A phenylalanine on one strand of diadenosine hexaphosphate hydrolase, an enzyme from Bacillales, presents its aromatic ring to the third heavy-chain loop of a designed antibody Fv. The surrounding site on this target combines hydrophobic strand residues, scattered arginines and a helix rich in glutamate. The structures and the effects on binding described here are all computational predictions, not measured in any experiment.

The target sequence is: MRESKVWLAAGGIVVKGNEVLVVKKTYGGLKGKWSFPAGFVEPNETVDEAAVREVLEETGIVARVRQVAALRTGVIRKEISDNMIVFLMDYVEGDPQPQEGEIEIATFMPINDLLTDPLATEYIQIILPHIPTMSSYLVGESYVPDPIFGYSSYKIFT

The starting design is: VH: EVQLVESGGGLVQPGGSLRLSCAASGFNIFFHAMHWVRQAPGKGLEWVASIGPFEEYISYADSVKGRFTISADTSKNTAYLQMNSLRAEDTAVYYCARGTGGGSVLVSSPTGLAYWGQGTLVTVSS VL: DIQMTQSPSSLSASVGDRVTITCRASQSYYSRVAWYQQKPGKAPKLLIYSTSILQSGVPSRFSGSRSGTDFTLTISSLQPEDFATYYCQQDRSKTPFTFGQGTKVEIK

Predicted starting complex, target first:
Amino acid sequence: MRESKVWLAAGGIVVKGNEVLVVKKTYGGLKGKWSFPAGFVEPNETVDEAAVREVLEETGIVARVRQVAALRTGVIRKEISDNMIVFLMDYVEGDPQPQEGEIEIATFMPINDLLTDPLATEYIQIILPHIPTMSSYLVGESYVPDPIFGYSSYKIFT
Amino acid sequence: EVQLVESGGGLVQPGGSLRLSCAASGFNIFFHAMHWVRQAPGKGLEWVASIGPFEEYISYADSVKGRFTISADTSKNTAYLQMNSLRAEDTAVYYCARGTGGGSVLVSSPTGLAYWGQGTLVTVSS
Amino acid sequence: DIQMTQSPSSLSASVGDRVTITCRASQSYYSRVAWYQQKPGKAPKLLIYSTSILQSGVPSRFSGSRSGTDFTLTISSLQPEDFATYYCQQDRSKTPFTFGQGTKVEIK
């Protein structure tokens, strides 16, 4: 098995009125800080499917992808290409239920409260001001490419 | 290729100490959670300790809290398990292990333990 | 936190049989598990992670599934090399990373 130095994660910004869904993780470098639900993309799913899955697993919330909201990309210690696609998502149903063992708190919070909260991560504070006025762009659609390529799922966001 | 090699096991009296090493190659230990898992003779697998990516999260099984310390030295690409106040029930083969993927600053979703060393035997006996 | 209760503790089966091993989580319906195979004197080998994703190089006769808090490892057609002990484990980064007690599979 090969070691990958290019990582791909997906996150979701679930909007419900003027609030967004946020979590505090129980561990890691972001312990005790507000962030969006997020996780690594797995082999049998597209990136938007990973966002839906992680939102459901971490918070119990069912949400639908609206569009791409952001791409966060960086290089850690000149060694790891660390990439995350963040989706703007619409609330469908559920009450926040933090995933036992991984999530300390899952809740909806007003965007304006998060912008000034010292426990909100810088990355979400950079993204959140754009949400209320975000244009409808990079909306996903499924396609069926040439069968010779063997895709079981294929989407383009435009 | 990813390899993990444990060392430092041996015979020790109750109350004694040992330090286990897990030398890693084929990846940079700093970007991965590293784990110690032990197996007593004839028994099942027992998780012992973990140190998360970026060395930022350390956790221990209740049976070893206060006695064992997990650490890492990125310059040597090696994880360690310092074992103090050893007891007979700590007798086991100790494995180090790593999950299938790394961790991001914003994401921590380690998967199953894909890489294991061959283990080092620790015997605690009078 | 999450306890993993594995059953059966042992079983005997013939080559070609369908074998099912169950692991029950004590809590929470968003748990995921990993499955391992261990042969005597060897380190464990990862078979399945994230409940149903087959590890690279593992034969397709192995599969994993979930129903509620019950997680299942299935070997669709048991082969002679599948004689081993099988363990489940919670497959998320939160502690404890609890293993099931193990299931010994003997081929007759």

Numbering runs sequentially along each chain and follows no antibody scheme. Binder residues carry the prefix HC (heavy chain) or LC (light chain), and unprefixed residues belong to the target. Each mutant is built on and compared with the running best, initially the starting design.

The first mutant changes HC serine 109 to lysine, at a CDR-H3 position that rests against the target's Phe40. It scores below the starting design and is set aside. The lysine finds no lasting partner, and both the hydrogen bond from HC Glu56 to the Gly29 backbone and the salt bridge from LC Arg92 to Glu58 disappear. A long, charged side chain probably fits poorly where a small one lay beside the ring.

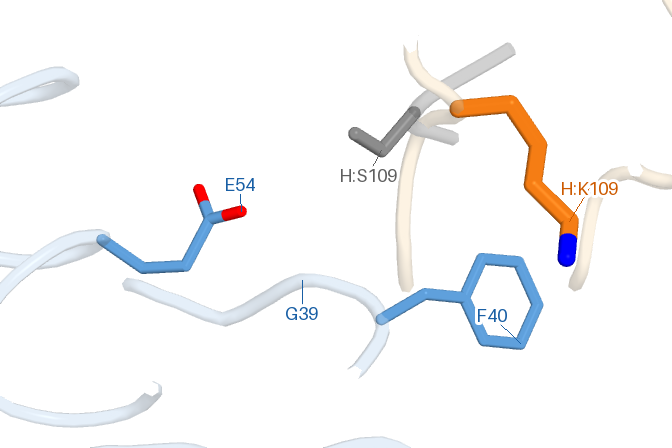
HC serine 109 to lysine, with the old side chain in gray, the new one in orange, and target Gly39, Phe40 and Glu54 in blue. Throughout, dashed lines are the polar contacts of just the one model drawn; the text follows the consensus of the predictions, so the two can differ.

In CDR-H1, HC phenylalanine 30 to methionine is paired with HC phenylalanine 31 to leucine. The former ring lies against Arg77, while the latter contacts Trp7, Ile76, Arg77, Glu79 and Ile80. This mutant scores far below the running best. The complex can no longer be modelled with confidence, so no new contacts can be assigned. Removing both rings may deprive the loop of an anchor, although the pair does not reveal the share of either substitution.

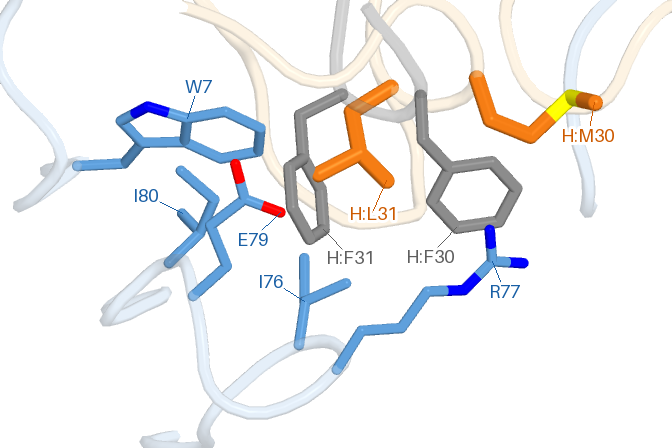
HC phenylalanine 30 to methionine and HC phenylalanine 31 to leucine, with target Trp7, Ile76, Arg77, Glu79 and Ile80.

The next mutant combines HC glutamate 56 to aspartate, in CDR-H2, with HC leucine 106 to aspartate, in CDR-H3. The glutamate hydrogen-bonds to the Gly29 backbone, and the leucine sits among Leu30, Arg72, Met84 and Tyr123. The pair scores above the starting design and becomes the running best. HC Asp56 lies against Gly28, while HC Asp106 forms a salt bridge with Arg72 despite the nearby negative charge of Asp82. HC Val107 loses its contact with Ala38. Pairing with the arginine plausibly outweighs the lost hydrophobic packing, but either substitution could be responsible.

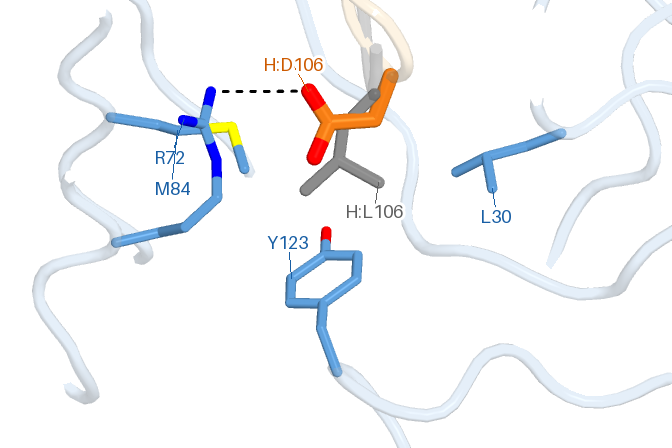
HC leucine 106 to aspartate, with target Leu30, Arg72, Met84 and Tyr123.

Within CDR-H3, HC arginine 98 to lysine accompanies HC glycine 102 to serine. The arginine forms a salt bridge with Glu3, and the glycine only grazes Trp7 and Phe40. The result is about level with the running best, and neither substitution is kept. Lysine preserves the salt bridge, and serine packs and hydrogen-bonds with Trp7. Contacts grow around the target's amino terminus, while LC Gln27 loses a hydrogen bond to Glu100, so gains and losses may cancel.

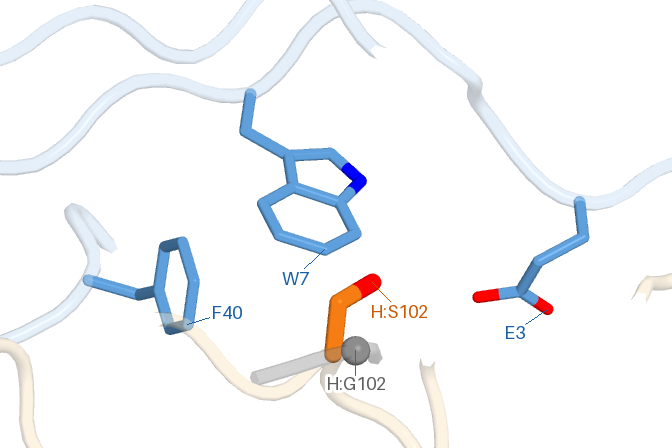
HC glycine 102 to serine, with target Glu3, Trp7 and Phe40.

On the light chain, LC isoleucine 53 to tyrosine is made together with LC arginine 92 to tyrosine. The isoleucine, in CDR-L2, touches Glu42 and Pro43. The arginine, in CDR-L3, forms salt bridges with Glu54, Glu57, Glu58 and Glu102, though it also lies near Arg53. The mutant scores below the running best. LC Tyr53 contacts Glu42 and Asn44 and hydrogen-bonds to Arg53, whereas LC Tyr92 merely rests on Gln99 and Glu102. A neutral ring cannot balance the acidic cluster, which is the likeliest explanation, although the substitutions are not tested separately.

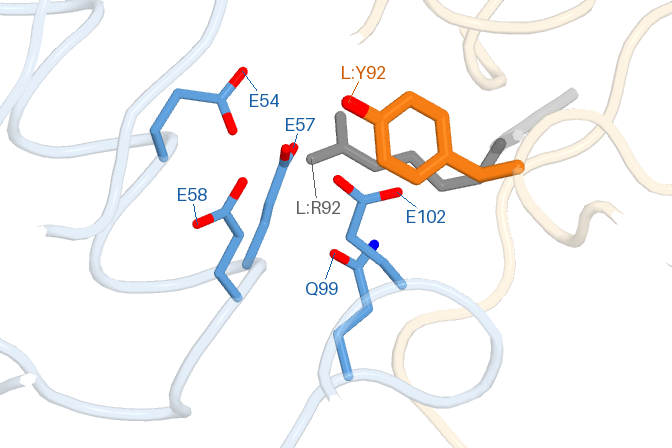
LC arginine 92 to tyrosine, with target Glu54, Glu57, Glu58, Gln99 and Glu102.

Changing HC phenylalanine 30 to lysine replaces the ring that lies against Arg77. This single substitution scores below the running best. The lysine still reaches Arg77 but brings a positive charge close to it. An aromatic face can associate favorably with arginine, so the substitution probably exchanges an attraction for a repulsion.

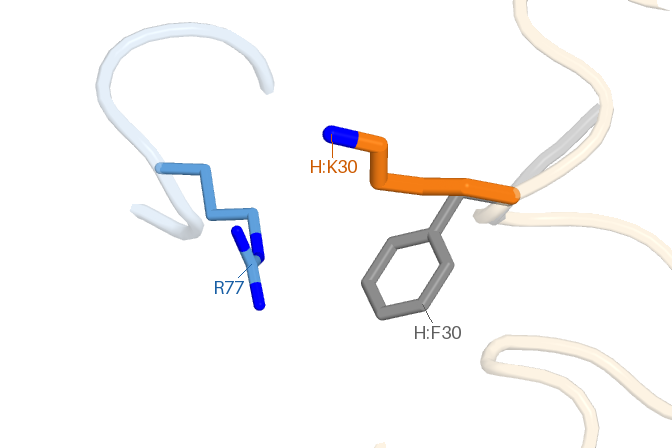
HC phenylalanine 30 to lysine, with target Arg77.

HC phenylalanine 31 to leucine is then made alone, at the ring that spans Trp7, Ile76, Arg77, Glu79 and Ile80. It scores on a par with the running best and is not carried forward. Leucine retains only the contact with Ile80, and the contacts do not explain why so much packing is dispensable. The earlier CDR-H1 result may therefore stem from HC Met30 or from losing both rings at once, though that mutant had a different background.

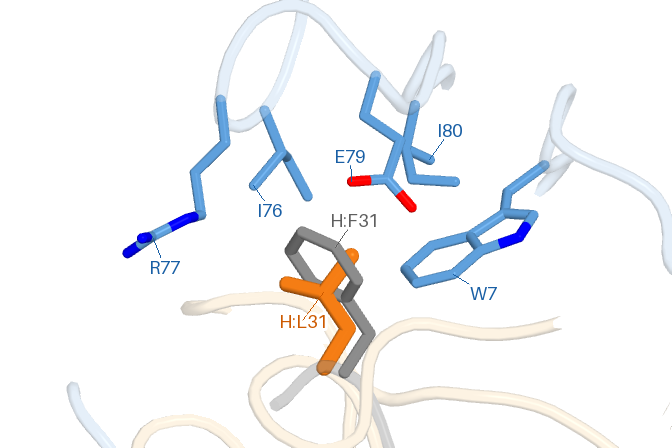
HC phenylalanine 31 to leucine, with target Trp7, Ile76, Arg77, Glu79 and Ile80.

In CDR-L3, LC lysine 94 to phenylalanine is coupled with LC threonine 95 to glutamate. In the running best the lysine lies along Tyr27, and the threonine scarcely reaches Gly101. The mutant scores about the same, leaving the running best in place. The phenylalanine contacts Tyr27 and Glu102, while the glutamate stays as peripheral as the threonine. This edge of the interface appears tolerant of a sizeable shift in charge.

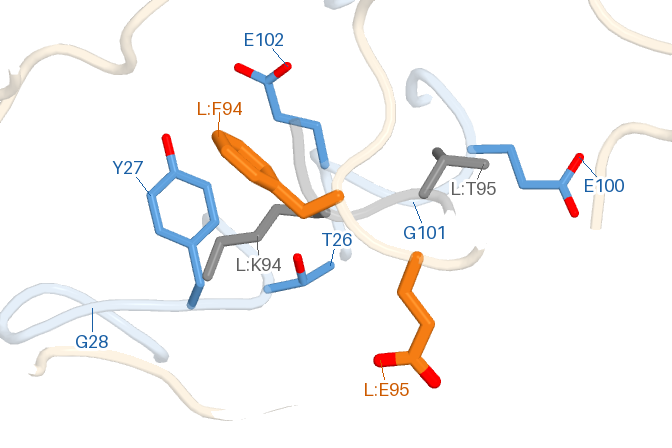
LC lysine 94 to phenylalanine and LC threonine 95 to glutamate, with target Tyr27, Glu100, Gly101 and Glu102.

Another mutant changes only LC lysine 94 to valine, again at the residue beside Tyr27. It scores neither appreciably above nor below the running best, and the lysine stays. Valine maintains the Tyr27 contact, which suggests that the lysine contributes through its hydrocarbon stem more than its charge.

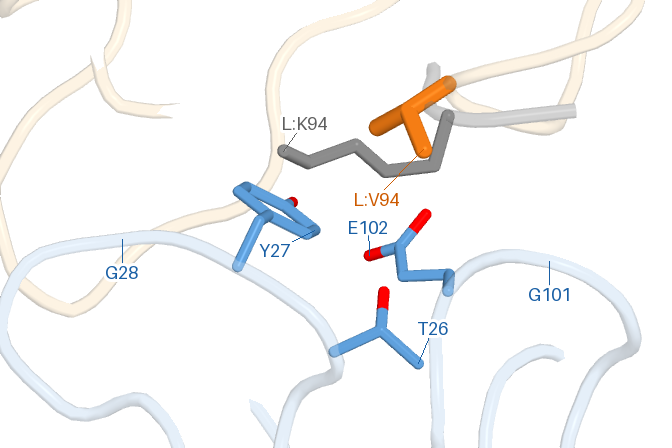
LC lysine 94 to valine, with target Tyr27, Gly101 and Glu102.

HC glycine 101 to glutamine adds a side chain at a CDR-H3 position with no persistent target contact. Scoring above the running best, this mutant takes its place. The glutamine lies against Phe40. Elsewhere, HC Val2 meets Glu3, LC Ile53 meets Asn44 and LC Ser56 meets Met1, while LC Arg92 gives up its salt bridge to Glu102. The gain belongs to this one substitution and probably comes from covering more of the aromatic ring, perhaps helped by a less flexible loop.

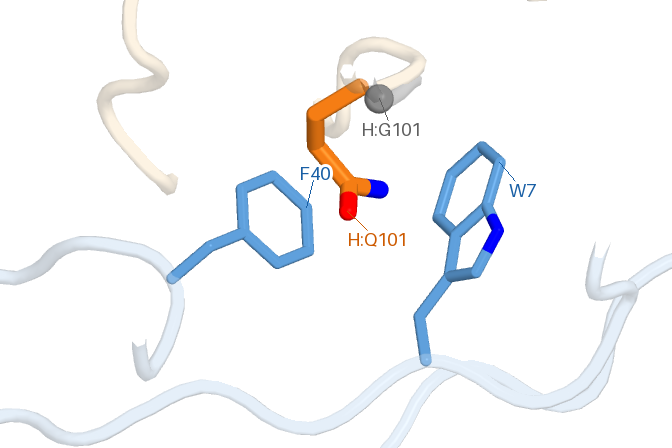
HC glycine 101 to glutamine, with target Trp7 and Phe40.

At the adjacent position, HC glycine 102 to alanine adds a methyl group where the loop brushes Trp7 and Phe40. The mutant scores below the new running best. Alanine packs against Trp7, and HC Ser104 reaches Phe40, but HC Val2 leaves Glu3 and HC Ser108 loses a hydrogen bond to Glu102. A side chain here may displace the loop. The serine tolerated earlier could have offset that cost with its hydrogen bond, although it came with another substitution and without HC Gln101.

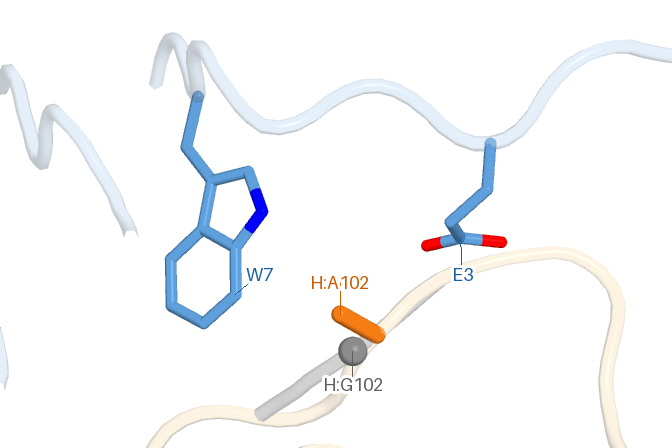
HC glycine 102 to alanine, with target Glu3 and Trp7.

HC phenylalanine 30 to tyrosine places a hydroxyl on the ring facing Arg77. The mutant scores level with the running best and is not adopted. Tyrosine keeps the packing and adds a hydrogen bond to Arg77. Taken with the lysine and methionine mutants, this suggests that the ring is what matters, while the extra bond may do little more than replace one to water.

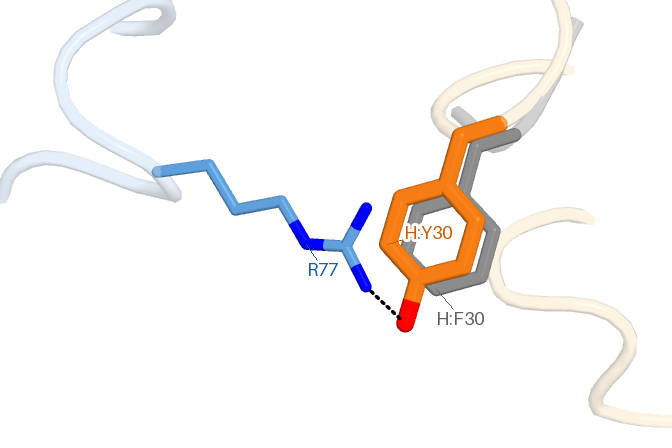
HC phenylalanine 30 to tyrosine, with target Arg77.

A mutant spanning both chains joins HC valine 105 to proline with LC lysine 94 to methionine. The valine, in CDR-H3, makes glancing contact with Leu30, and the lysine rests on Tyr27. Together they score above the running best, and both are carried forward. Proline lightly touches Leu30, Ile76 and Asp82, and methionine stays on Tyr27. New packing appears between HC Asp106 and Leu30, LC Gln27 and Glu100, and LC Tyr30 and Gly60. Proline may hold the loop in a shape that seats the neighboring aspartate. The indifference to other hydrophobic replacements of LC Lys94 fits that reading, but a contribution from methionine cannot be excluded.

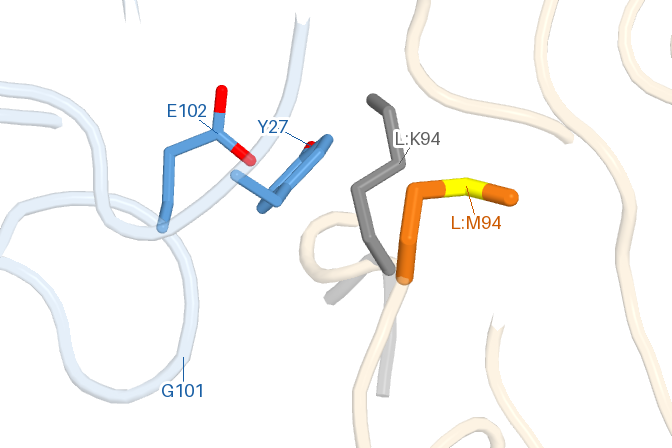
LC lysine 94 to methionine, with target Tyr27, Gly101 and Glu102.

HC histidine 32 to tyrosine alters a CDR-H1 residue that only just reaches Glu3. The mutant scores much like the running best, which is retained. Tyrosine forms a hydrogen bond to Glu3, whose benefit is perhaps offset by the cost of removing water from the carboxylate.

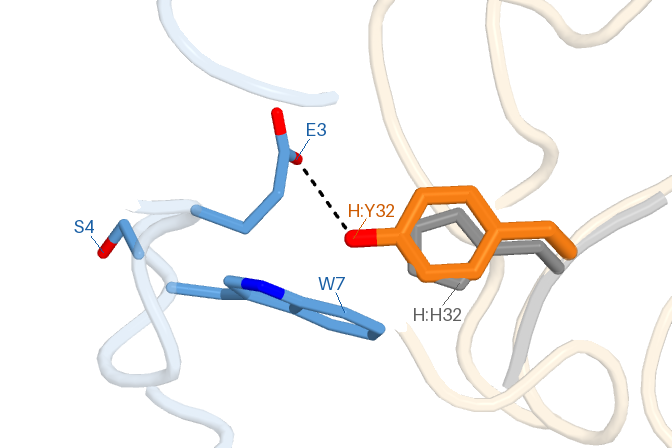
HC histidine 32 to tyrosine, with target Glu3, Ser4 and Trp7.

HC glutamine 101 to glycine and HC aspartate 106 to leucine together restore two starting residues. The glutamine covers Phe40, while the aspartate touches Leu30 and pairs with Arg72. This mutant scores below the running best and is discarded. Glycine makes no stable contact, and leucine packs among Leu30, Arg72 and Tyr123 without a salt bridge. The decline is consistent with a preference for aspartate, but losing the glutamine could account for it alone.

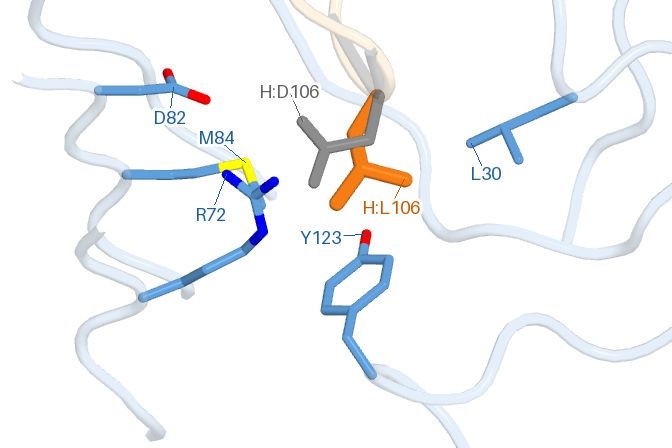
HC aspartate 106 to leucine, with target Leu30, Arg72, Asp82, Met84 and Tyr123.

The best design overall thus carries HC glutamate 56 to aspartate, HC glycine 101 to glutamine, HC valine 105 to proline, HC leucine 106 to aspartate and LC lysine 94 to methionine. It scores far above the starting design, and its interface is predicted with confidence.

Its sequence is: VH: EVQLVESGGGLVQPGGSLRLSCAASGFNIFFHAMHWVRQAPGKGLEWVASIGPFEDYISYADSVKGRFTISADTSKNTAYLQMNSLRAEDTAVYYCARGTQGGSPDVSSPTGLAYWGQGTLVTVSS VL: DIQMTQSPSSLSASVGDRVTITCRASQSYYSRVAWYQQKPGKAPKLLIYSTSILQSGVPSRFSGSRSGTDFTLTISSLQPEDFATYYCQQDRSMTPFTFGQGTKVEIK

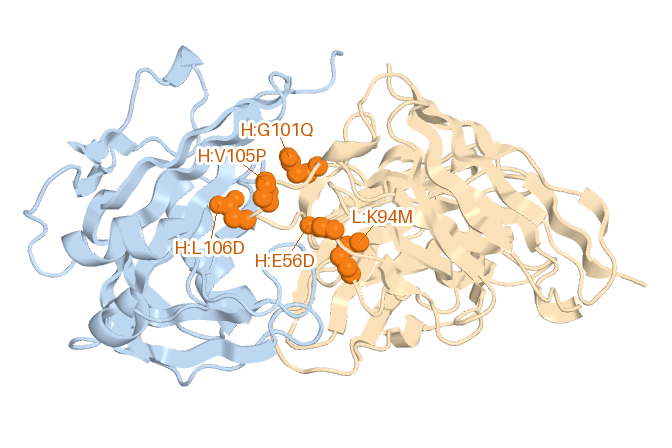
The whole final complex, with the target in pale blue, the binder in pale orange and the side chains that differ from the start as orange spheres.

Against this target, the predictions favor a CDR-H3 that covers the strand surface around Phe40. HC Gln101 is the only individually demonstrated gain in the models, and it joins the unvaried HC Val107, which contacts Ala9, Ala38, Gly39 and Phe40. An acidic HC Asp106 facing Arg72 and a rigid HC Pro105 are also favored, although their effects are not separated from those of HC Asp56 and LC Met94, respectively. Beyond this loop, the models prefer an aromatic ring at HC position 30 against Arg77 and appear to prefer positive charge opposite the acidic helix, supplied by LC Arg92 and the unvaried LC Arg32. LC position 94 accepts varied side chains that can lie on Tyr27, and HC position 31 tolerates leucine while the neighboring ring remains.

The predictions argue against lysine at HC positions 30 and 109, alanine at HC position 102, removing both CDR-H1 rings at HC positions 30 and 31 and, probably, neutralizing LC Arg92. Additional hydrogen bonds to Arg77 or Glu3 bring no evident gain in predicted binding.